Nanobody design against a bacterial Arm DNA-binding domain

The target is a bacterial Arm DNA-binding domain-containing protein, possibly just one domain of it.

Target sequence: MKKENFTVTRISAYRCEDGKQQSIFWDAKTPGLGLRVTQSGSRAYVFESRLVGKTLRITIGDARVLDLGRAQLEATRLKALVGEGIHLSSRL

Starting nanobody: QVQLQESGGGLVQAGGSLRLSCAASGSTDGIDSMGWYRQAPGKQREFVAISHDTIKLHAGSVKGRFTISRDNAKNTVYLQMNSLEPEDTAVYYCNVNIGDDEYWGQGTQVTVSA

A model of the two together, with the target as the first chain:
């Protein structure tokens, strides 16, 4: 599935797909950064990474109060943290 | 369908230690991760630590002072908090992920006095 860069306009336009409890949209610019939109209209930035065949999810913050640039910085920081954790776990 | 019970919060002097616990009950098969967040007055909730399979991650602000651990047989996650500082004062929330589902505890207050 092709991703697009998040913009302020796109962030405001994403909607939960009909029949789902939530939809997650992914930023092409910032690997791991997603916007979770629930059926009830809740909007949150999340960080996700595939680890050991399972999805690691860390909640970044409410998209109504945390701007896109701050969410992108936090996701980048979390990606680095995950990389350090994987590295340490594999070395012993 | 999952209930989270936090415990271990309280009042402690700076330099002290506390151990938080969070027990998950109910439909707990397939837990992917268990972790801790905190929310200080006037701030947004922030990530503290997470246990995901064999990987444990700690936020930079608590690394070296806080240690997350997990007892899978009891579906319980712990946060050992050492060298506590007044800046660690917050409500601490347990978080559990099972597939696409996310569960939050009610929170436990940690207050660190100077």
């Amino acid at each position: 599935m092709k991703k697009e860069n998040f913009t302020v306009t796109r962030i405001s336009a994403y909607r939960c797909e009909d029949g789902k409890q939530q939809s997650i949209f992914w930023d092409a610019k910032t690997p791991g950064l997603g916007l979770r939109v629930t059926q009830s209209g809740s909007r949150a930035y999340v960080f996700e990474s595939r680890l050991v065949g399972k999805t690691l999810r860390i909640t970044i913050g409410d998209a109504r109060v945390l701007d896109l640039g701050r969410a992108q910085l936090e996701a980048t920081r979390l990606k680095a943290l995950v990389g350090e954790g994987i590295h340490l776990s594999s070395r012993l | 369908q999952v209930q989270l019970q936090e415990s271990g919060g309280g009042l402690v002097q700076a330099g002290g230690s506390l151990r938080l616990s969070c027990a998950a009950s109910g439909s707990t098969d397939g837990i992917d991760s268990m972790g801790w967040y905190r929310q200080a007055p006037g701030k947004q909730r922030e990530f503290v630590a997470i246990s995901h399979d064999t990987i444990k991650l700690h936020a930079g602000s608590v690394k070296g002072r806080f240690t997350i651990s997990r007892d899978n047989a009891k579906n319980t996650v712990y946060l050992q908090m050492n060298s506590l500082e007044p800046e660690d004062t917050a409500v601490y929330y347990c978080n559990v992920n099972i597939g696409d589902d996310e569960y939050w505890g009610q929170g436990t207050q940690v207050t660190v006095s100077a």

The target's site combines strand and loop residues from L51 to L66, nearby R36, and a helical surface from L78 to S89. Numbering runs sequentially along each chain, with no antibody scheme. All structures and binding outcomes here are computed, not measured. Each swap is made in the nanobody, on the best design so far, called the current lead.

1. I50L changes a CDR2 residue that rests against target L56 and I58. The swap is predicted to be neutral, so the starting design remains the current lead. Leucine touches the same residues, suggesting that this hydrophobic patch accepts either branching pattern.

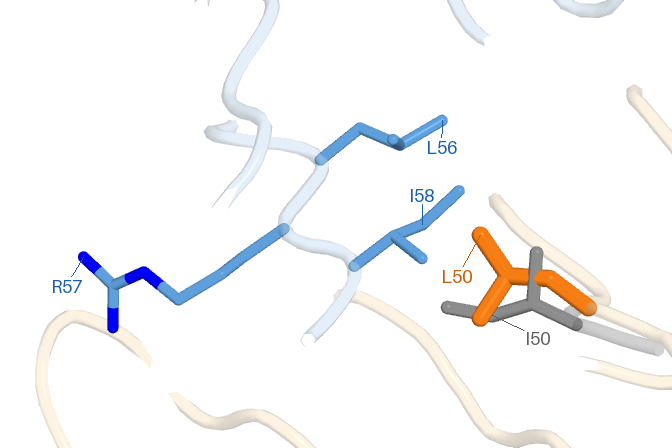
I50L beside target L56, R57 and I58, with the old side chain in gray, the new one in orange and target residues in blue. Each close-up shows one of several predicted models, with close polar atoms joined by dashes; the discussion ignores those that don't recur across predictions.

2. S33Q replaces a CDR1 serine that has no consistent contact with the target. Predicted affinity increases, and this design becomes the current lead. Glutamine hydrogen-bonds to the backbone of target R57, probably because it can span a gap that serine cannot. Binder D53 also gains a salt bridge to target K54.

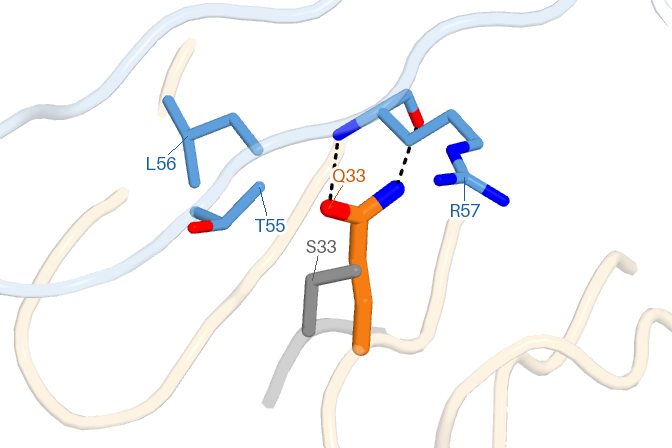
S33Q with target T55, L56 and R57.

3. D100N removes the charge from a CDR3 aspartate that forms a salt bridge with target R57. Predicted affinity is essentially unchanged, and the swap is dropped. Asparagine only grazes target Q22 and R57, so the salt bridge appears to contribute little, perhaps because water competes for both charges.

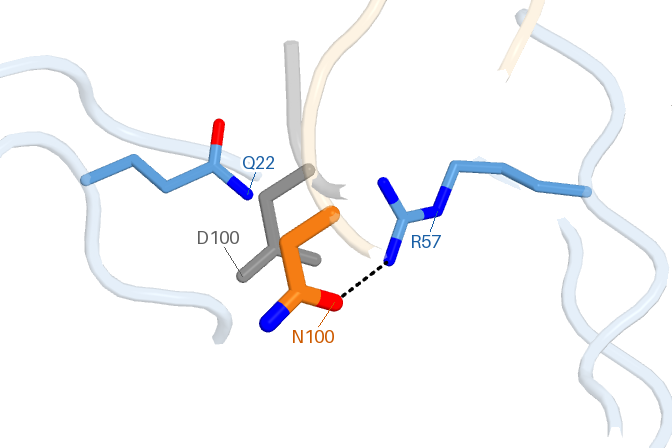
D100N with target Q22 and R57.

4. H52F alters a CDR2 histidine that lies against target K54 and L56. The predicted effect is positive, making this design the current lead. Phenylalanine contacts target L51, V52, K54, T55 and L56. A nonpolar ring likely suits the leucines, valine and lysine's carbon chain better than a polar imidazole does.

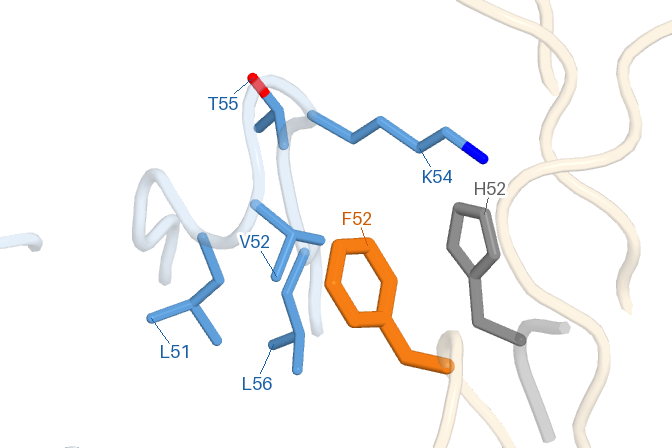
H52F with target L51, V52, K54, T55 and L56.

5. Q33Y puts an aromatic ring in place of the glutamine bonded to the backbone of target R57. This is predicted to be deleterious, and Q33 stays. Tyrosine also makes that bond and adds packing on target L56, but binder F52 loses target T55 and binder D53 loses target V52. The bulkier ring may disturb the neighboring CDR2.

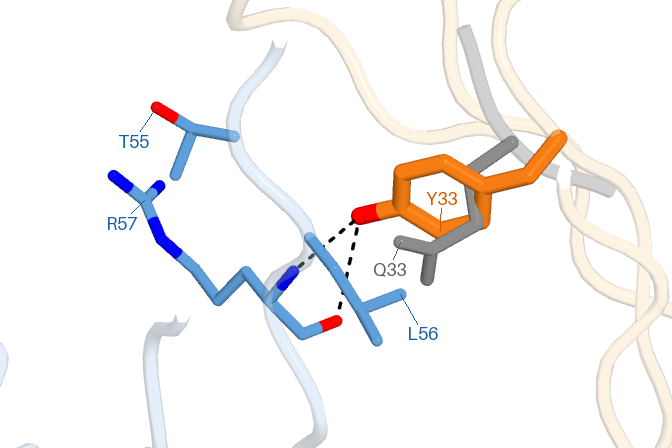
Q33Y with target T55, L56 and R57.

6. T54Q lengthens a CDR2 residue that only brushes target S89. The predicted effect is negligible, and the current lead stands. Glutamine makes equally little contact, consistent with a position at the rim of the interface.

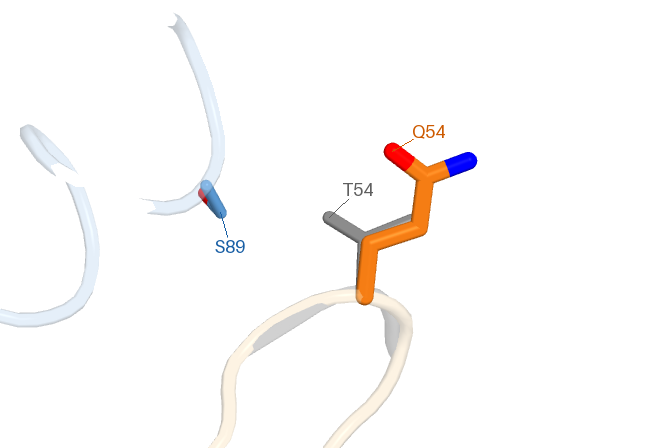
T54Q with target S89.

7. F52Y adds a hydroxyl to the ring that contacts target L51, V52, K54, T55 and L56. Predicted affinity decreases, so F52 is kept. Tyrosine hydrogen-bonds to the backbone of target L51 and K54, but no longer packs on V52 or K54, and binder D53 also loses target V52. The new bonds apparently do not repay the lost packing and the cost of taking a hydroxyl out of water.

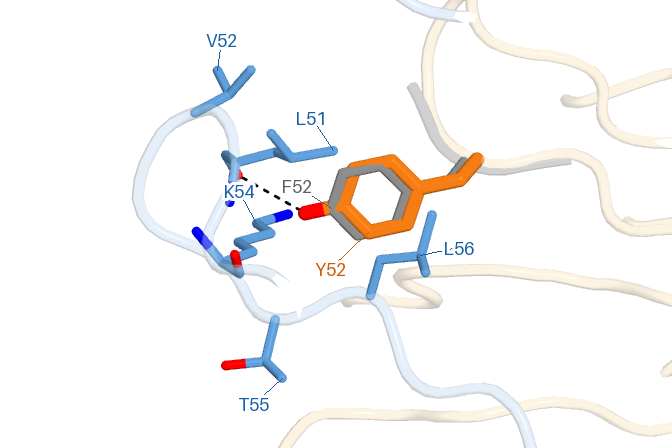
F52Y with target L51, V52, K54, T55 and L56.

8. T54H replaces the threonine that skims target S89. The design is predicted to be neutral and is set aside. Histidine forms a hydrogen bond to that serine, but at the rim such a bond may be worth little more than one to water.

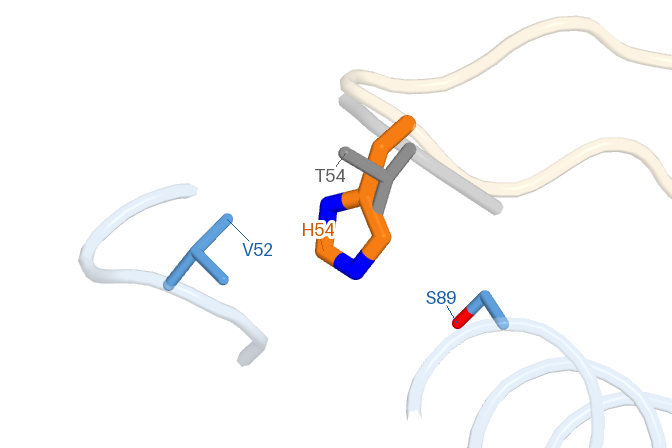
T54H with target V52 and S89.

9. L57V shortens a CDR2 side chain that sits on target L81 and V82 in the helix. The swap is predicted to be beneficial, and this design takes over as the current lead. Valine keeps the same partners while a few contacts elsewhere disappear, so the contacts do not explain the gain. A compact side chain may simply fit the helix more easily.

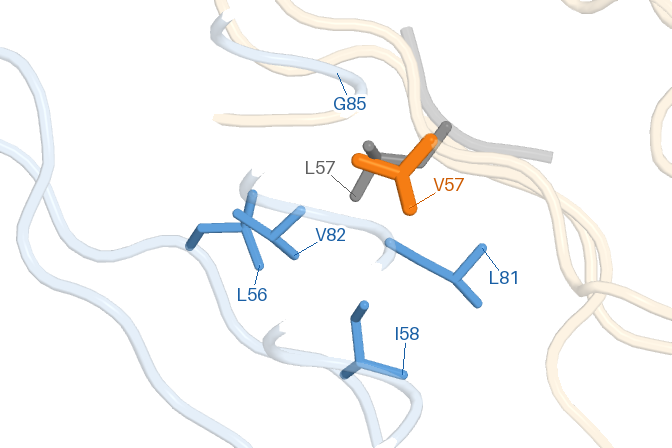
L57V with target L56, I58, L81, V82 and G85.

10. T54V exchanges a hydroxyl for a methyl in the residue lightly touching target S89. The predicted effect is strongly negative, and T54 stays. Valine is just as peripheral, and binder Q44 loses its hydrogen bond to the backbone of target D62. Local contacts do not account for so large a drop, though the tolerance of glutamine and histidine suggests that this position needs polarity.

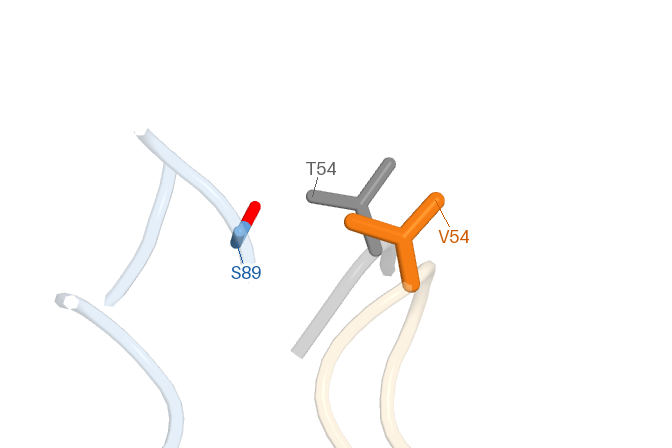
T54V with target S89.

11. F52W enlarges the ring lying across target L51, V52, K54, T55 and L56. Predicted affinity decreases sharply, and the swap is rejected. Tryptophan retains most of these partners, but both it and binder D53 lose target V52. The indole is probably too large to let CDR2 settle against that loop residue.

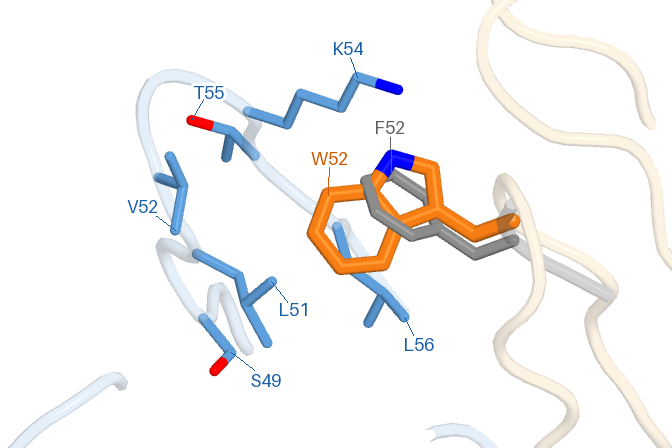
F52W with target S49, L51, V52, K54, T55 and L56.

12. D53L makes a hydrophobic residue of the CDR2 aspartate that packs against target V52. It is predicted to be highly deleterious, leaving the current lead in place. Leucine contacts target K54 instead, and binder F52 also loses target V52. Aspartate may help shape CDR2, or its charge may complement the nearby target lysine.

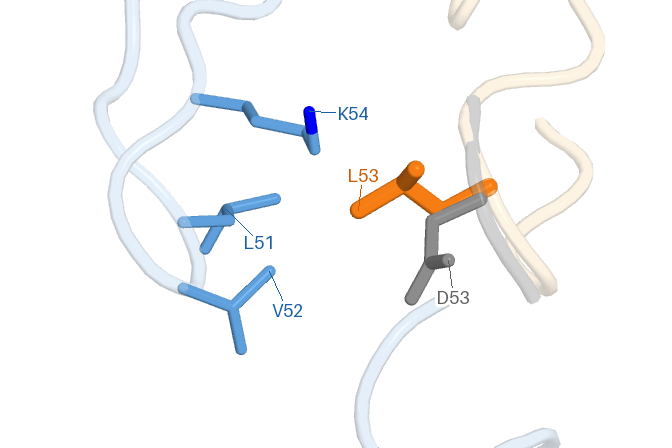
D53L with target L51, V52 and K54.

13. D53I places a β-branched side chain at the same contact with target V52. The predicted effect is strongly negative, and D53 is retained. The complex cannot be modelled with confidence, so no new contacts can be assigned. Together with leucine, this suggests that the position tolerates aliphatic residues poorly.

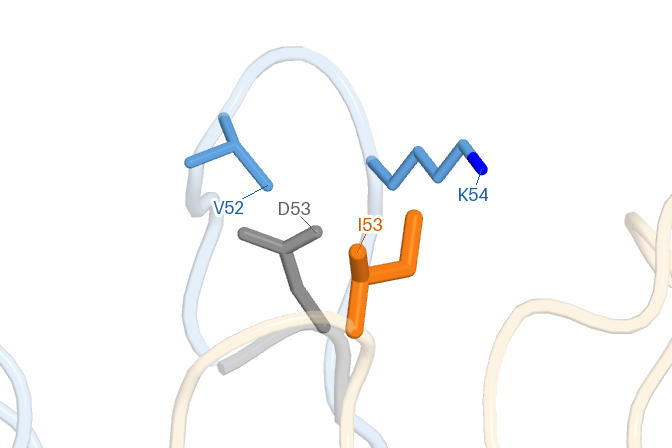
D53I laid onto the earlier design's pose, with target V52 and K54.

14. Q33N takes a methylene out of the side chain that hydrogen-bonds to the backbone of target R57. Predicted affinity decreases, so the swap is not carried forward. Asparagine loses the bond and only skims target T55, L56 and R57. Like serine, it seems too short to reach.

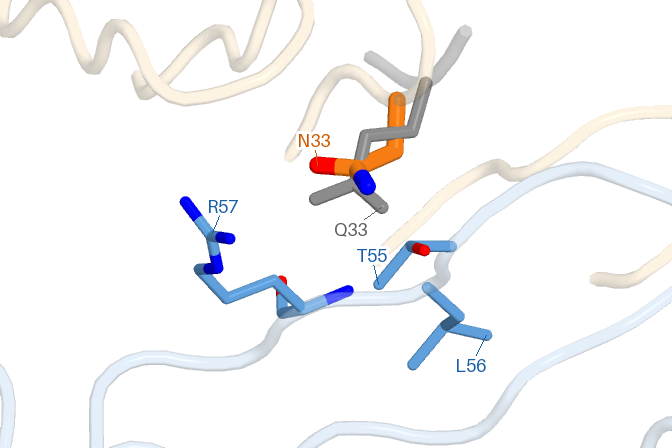
Q33N with target T55, L56 and R57.

15. D100E lengthens the acid paired with target R57. The swap is predicted to be neutral, and the current lead is unchanged. Glutamate makes only glancing contact with target R36 and R57, again suggesting that the salt bridge is dispensable.

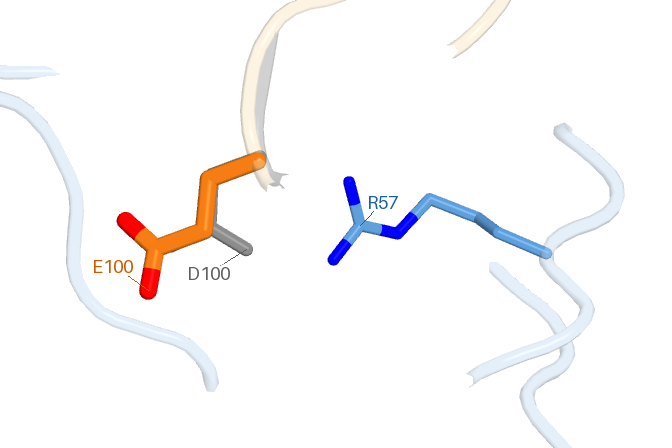
D100E with target R57.

16. F52Y is now made on the design carrying V57, where the phenylalanine still contacts target L51, V52, K54, T55 and L56. Predicted affinity decreases steeply, and F52 stays. Binder positions 52 and 53 again lose target V52, and this time tyrosine forms no backbone hydrogen bonds. An unpaired hydroxyl could explain the larger penalty.

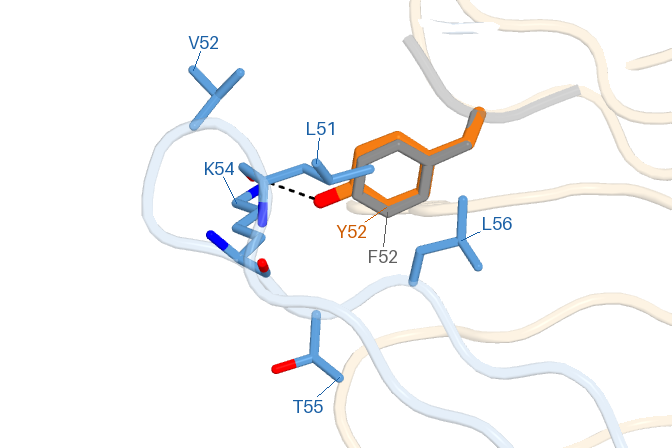
F52Y with target L51, V52, K54, T55 and L56.

17. A59P changes an alanine at the end of CDR2 that makes slight contact with target L81. The predicted effect is negative, so alanine is kept. Proline touches that leucine just as lightly. The cost may instead come from its constrained backbone and missing amide hydrogen.

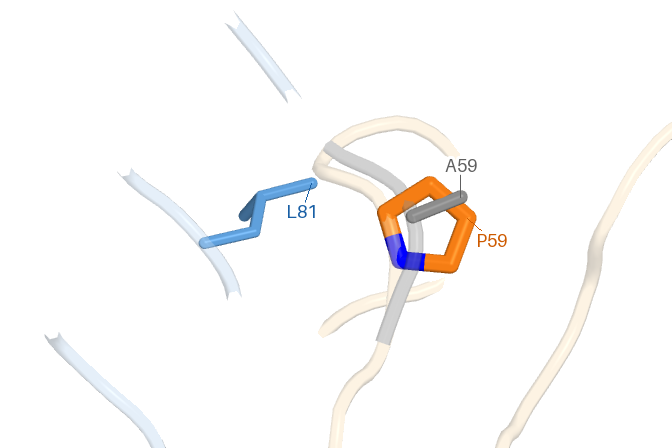
A59P with target L81.

18. A59V adds bulk to the same alanine at the edge of target L81. Predicted affinity holds steady, and the current lead stands. Valine still only grazes the leucine, so a somewhat larger side chain seems to be tolerated without adding useful packing.

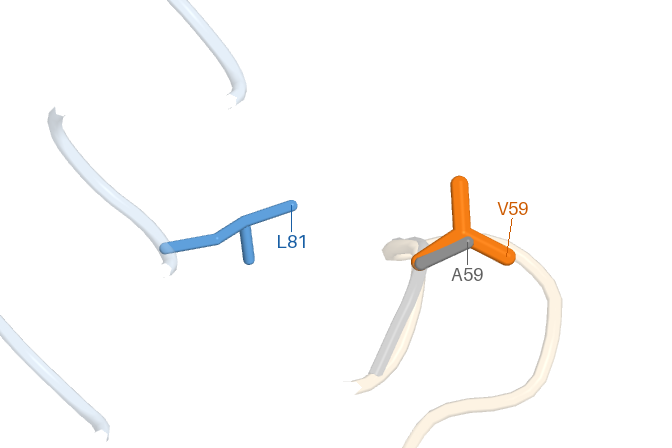
A59V with target L81.

The best design is that of paragraph 9, carrying S33Q, H52F and L57V. Its predicted affinity is far higher than the starting design's, and its interface is modelled with confidence.

Final nanobody: QVQLQESGGGLVQAGGSLRLSCAASGSTDGIDQMGWYRQAPGKQREFVAISFDTIKVHAGSVKGRFTISRDNAKNTVYLQMNSLEPEDTAVYYCNVNIGDDEYWGQGTQVTVSA

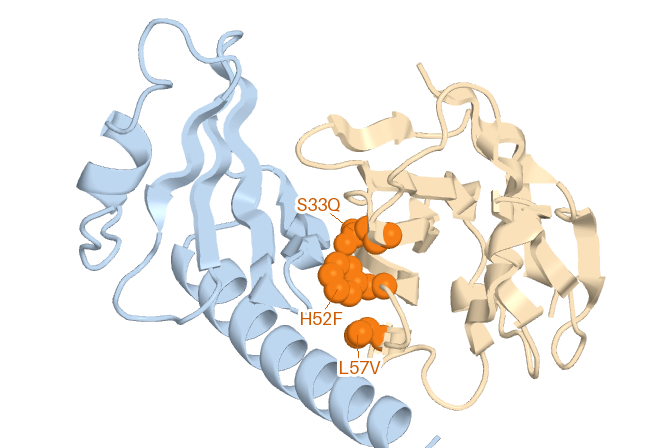
The final complex, with the target in pale blue, the nanobody in pale orange and side chains that differ from the start as orange spheres.

The predictions favor a binder that covers the target's hydrophobic strand and helix surfaces while hydrogen-bonding to its backbone. Binder position 52 does best with phenylalanine, spread over target L51, V52 and K54 to L56. Position 33 favors glutamine, long enough to reach the backbone of target R57 yet slender. Position 57 prefers valine to leucine against target L81 and V82, while position 50 accepts isoleucine or leucine on target I58.

Untested binder residues complete the modelled interface. F47 packs on target I58 and L78, and I55 on target G85 and I86. Y37 and Q44 bond to the backbone of target T59 and D62, respectively, while K63 and E102 form salt bridges with target E84 and R36.

The predictions also favor keeping aspartate at binder position 53 and a polar residue at 54, whereas the salt bridge from 100 appears optional. They argue against tyrosine or tryptophan at 52, aliphatic residues at 53 or 54, short or aromatic side chains at 33, and proline at 59. An added hydrogen bond is not always a predicted gain, and among the swaps tried, every one that costs CDR2 packing on target V52 lowers predicted affinity.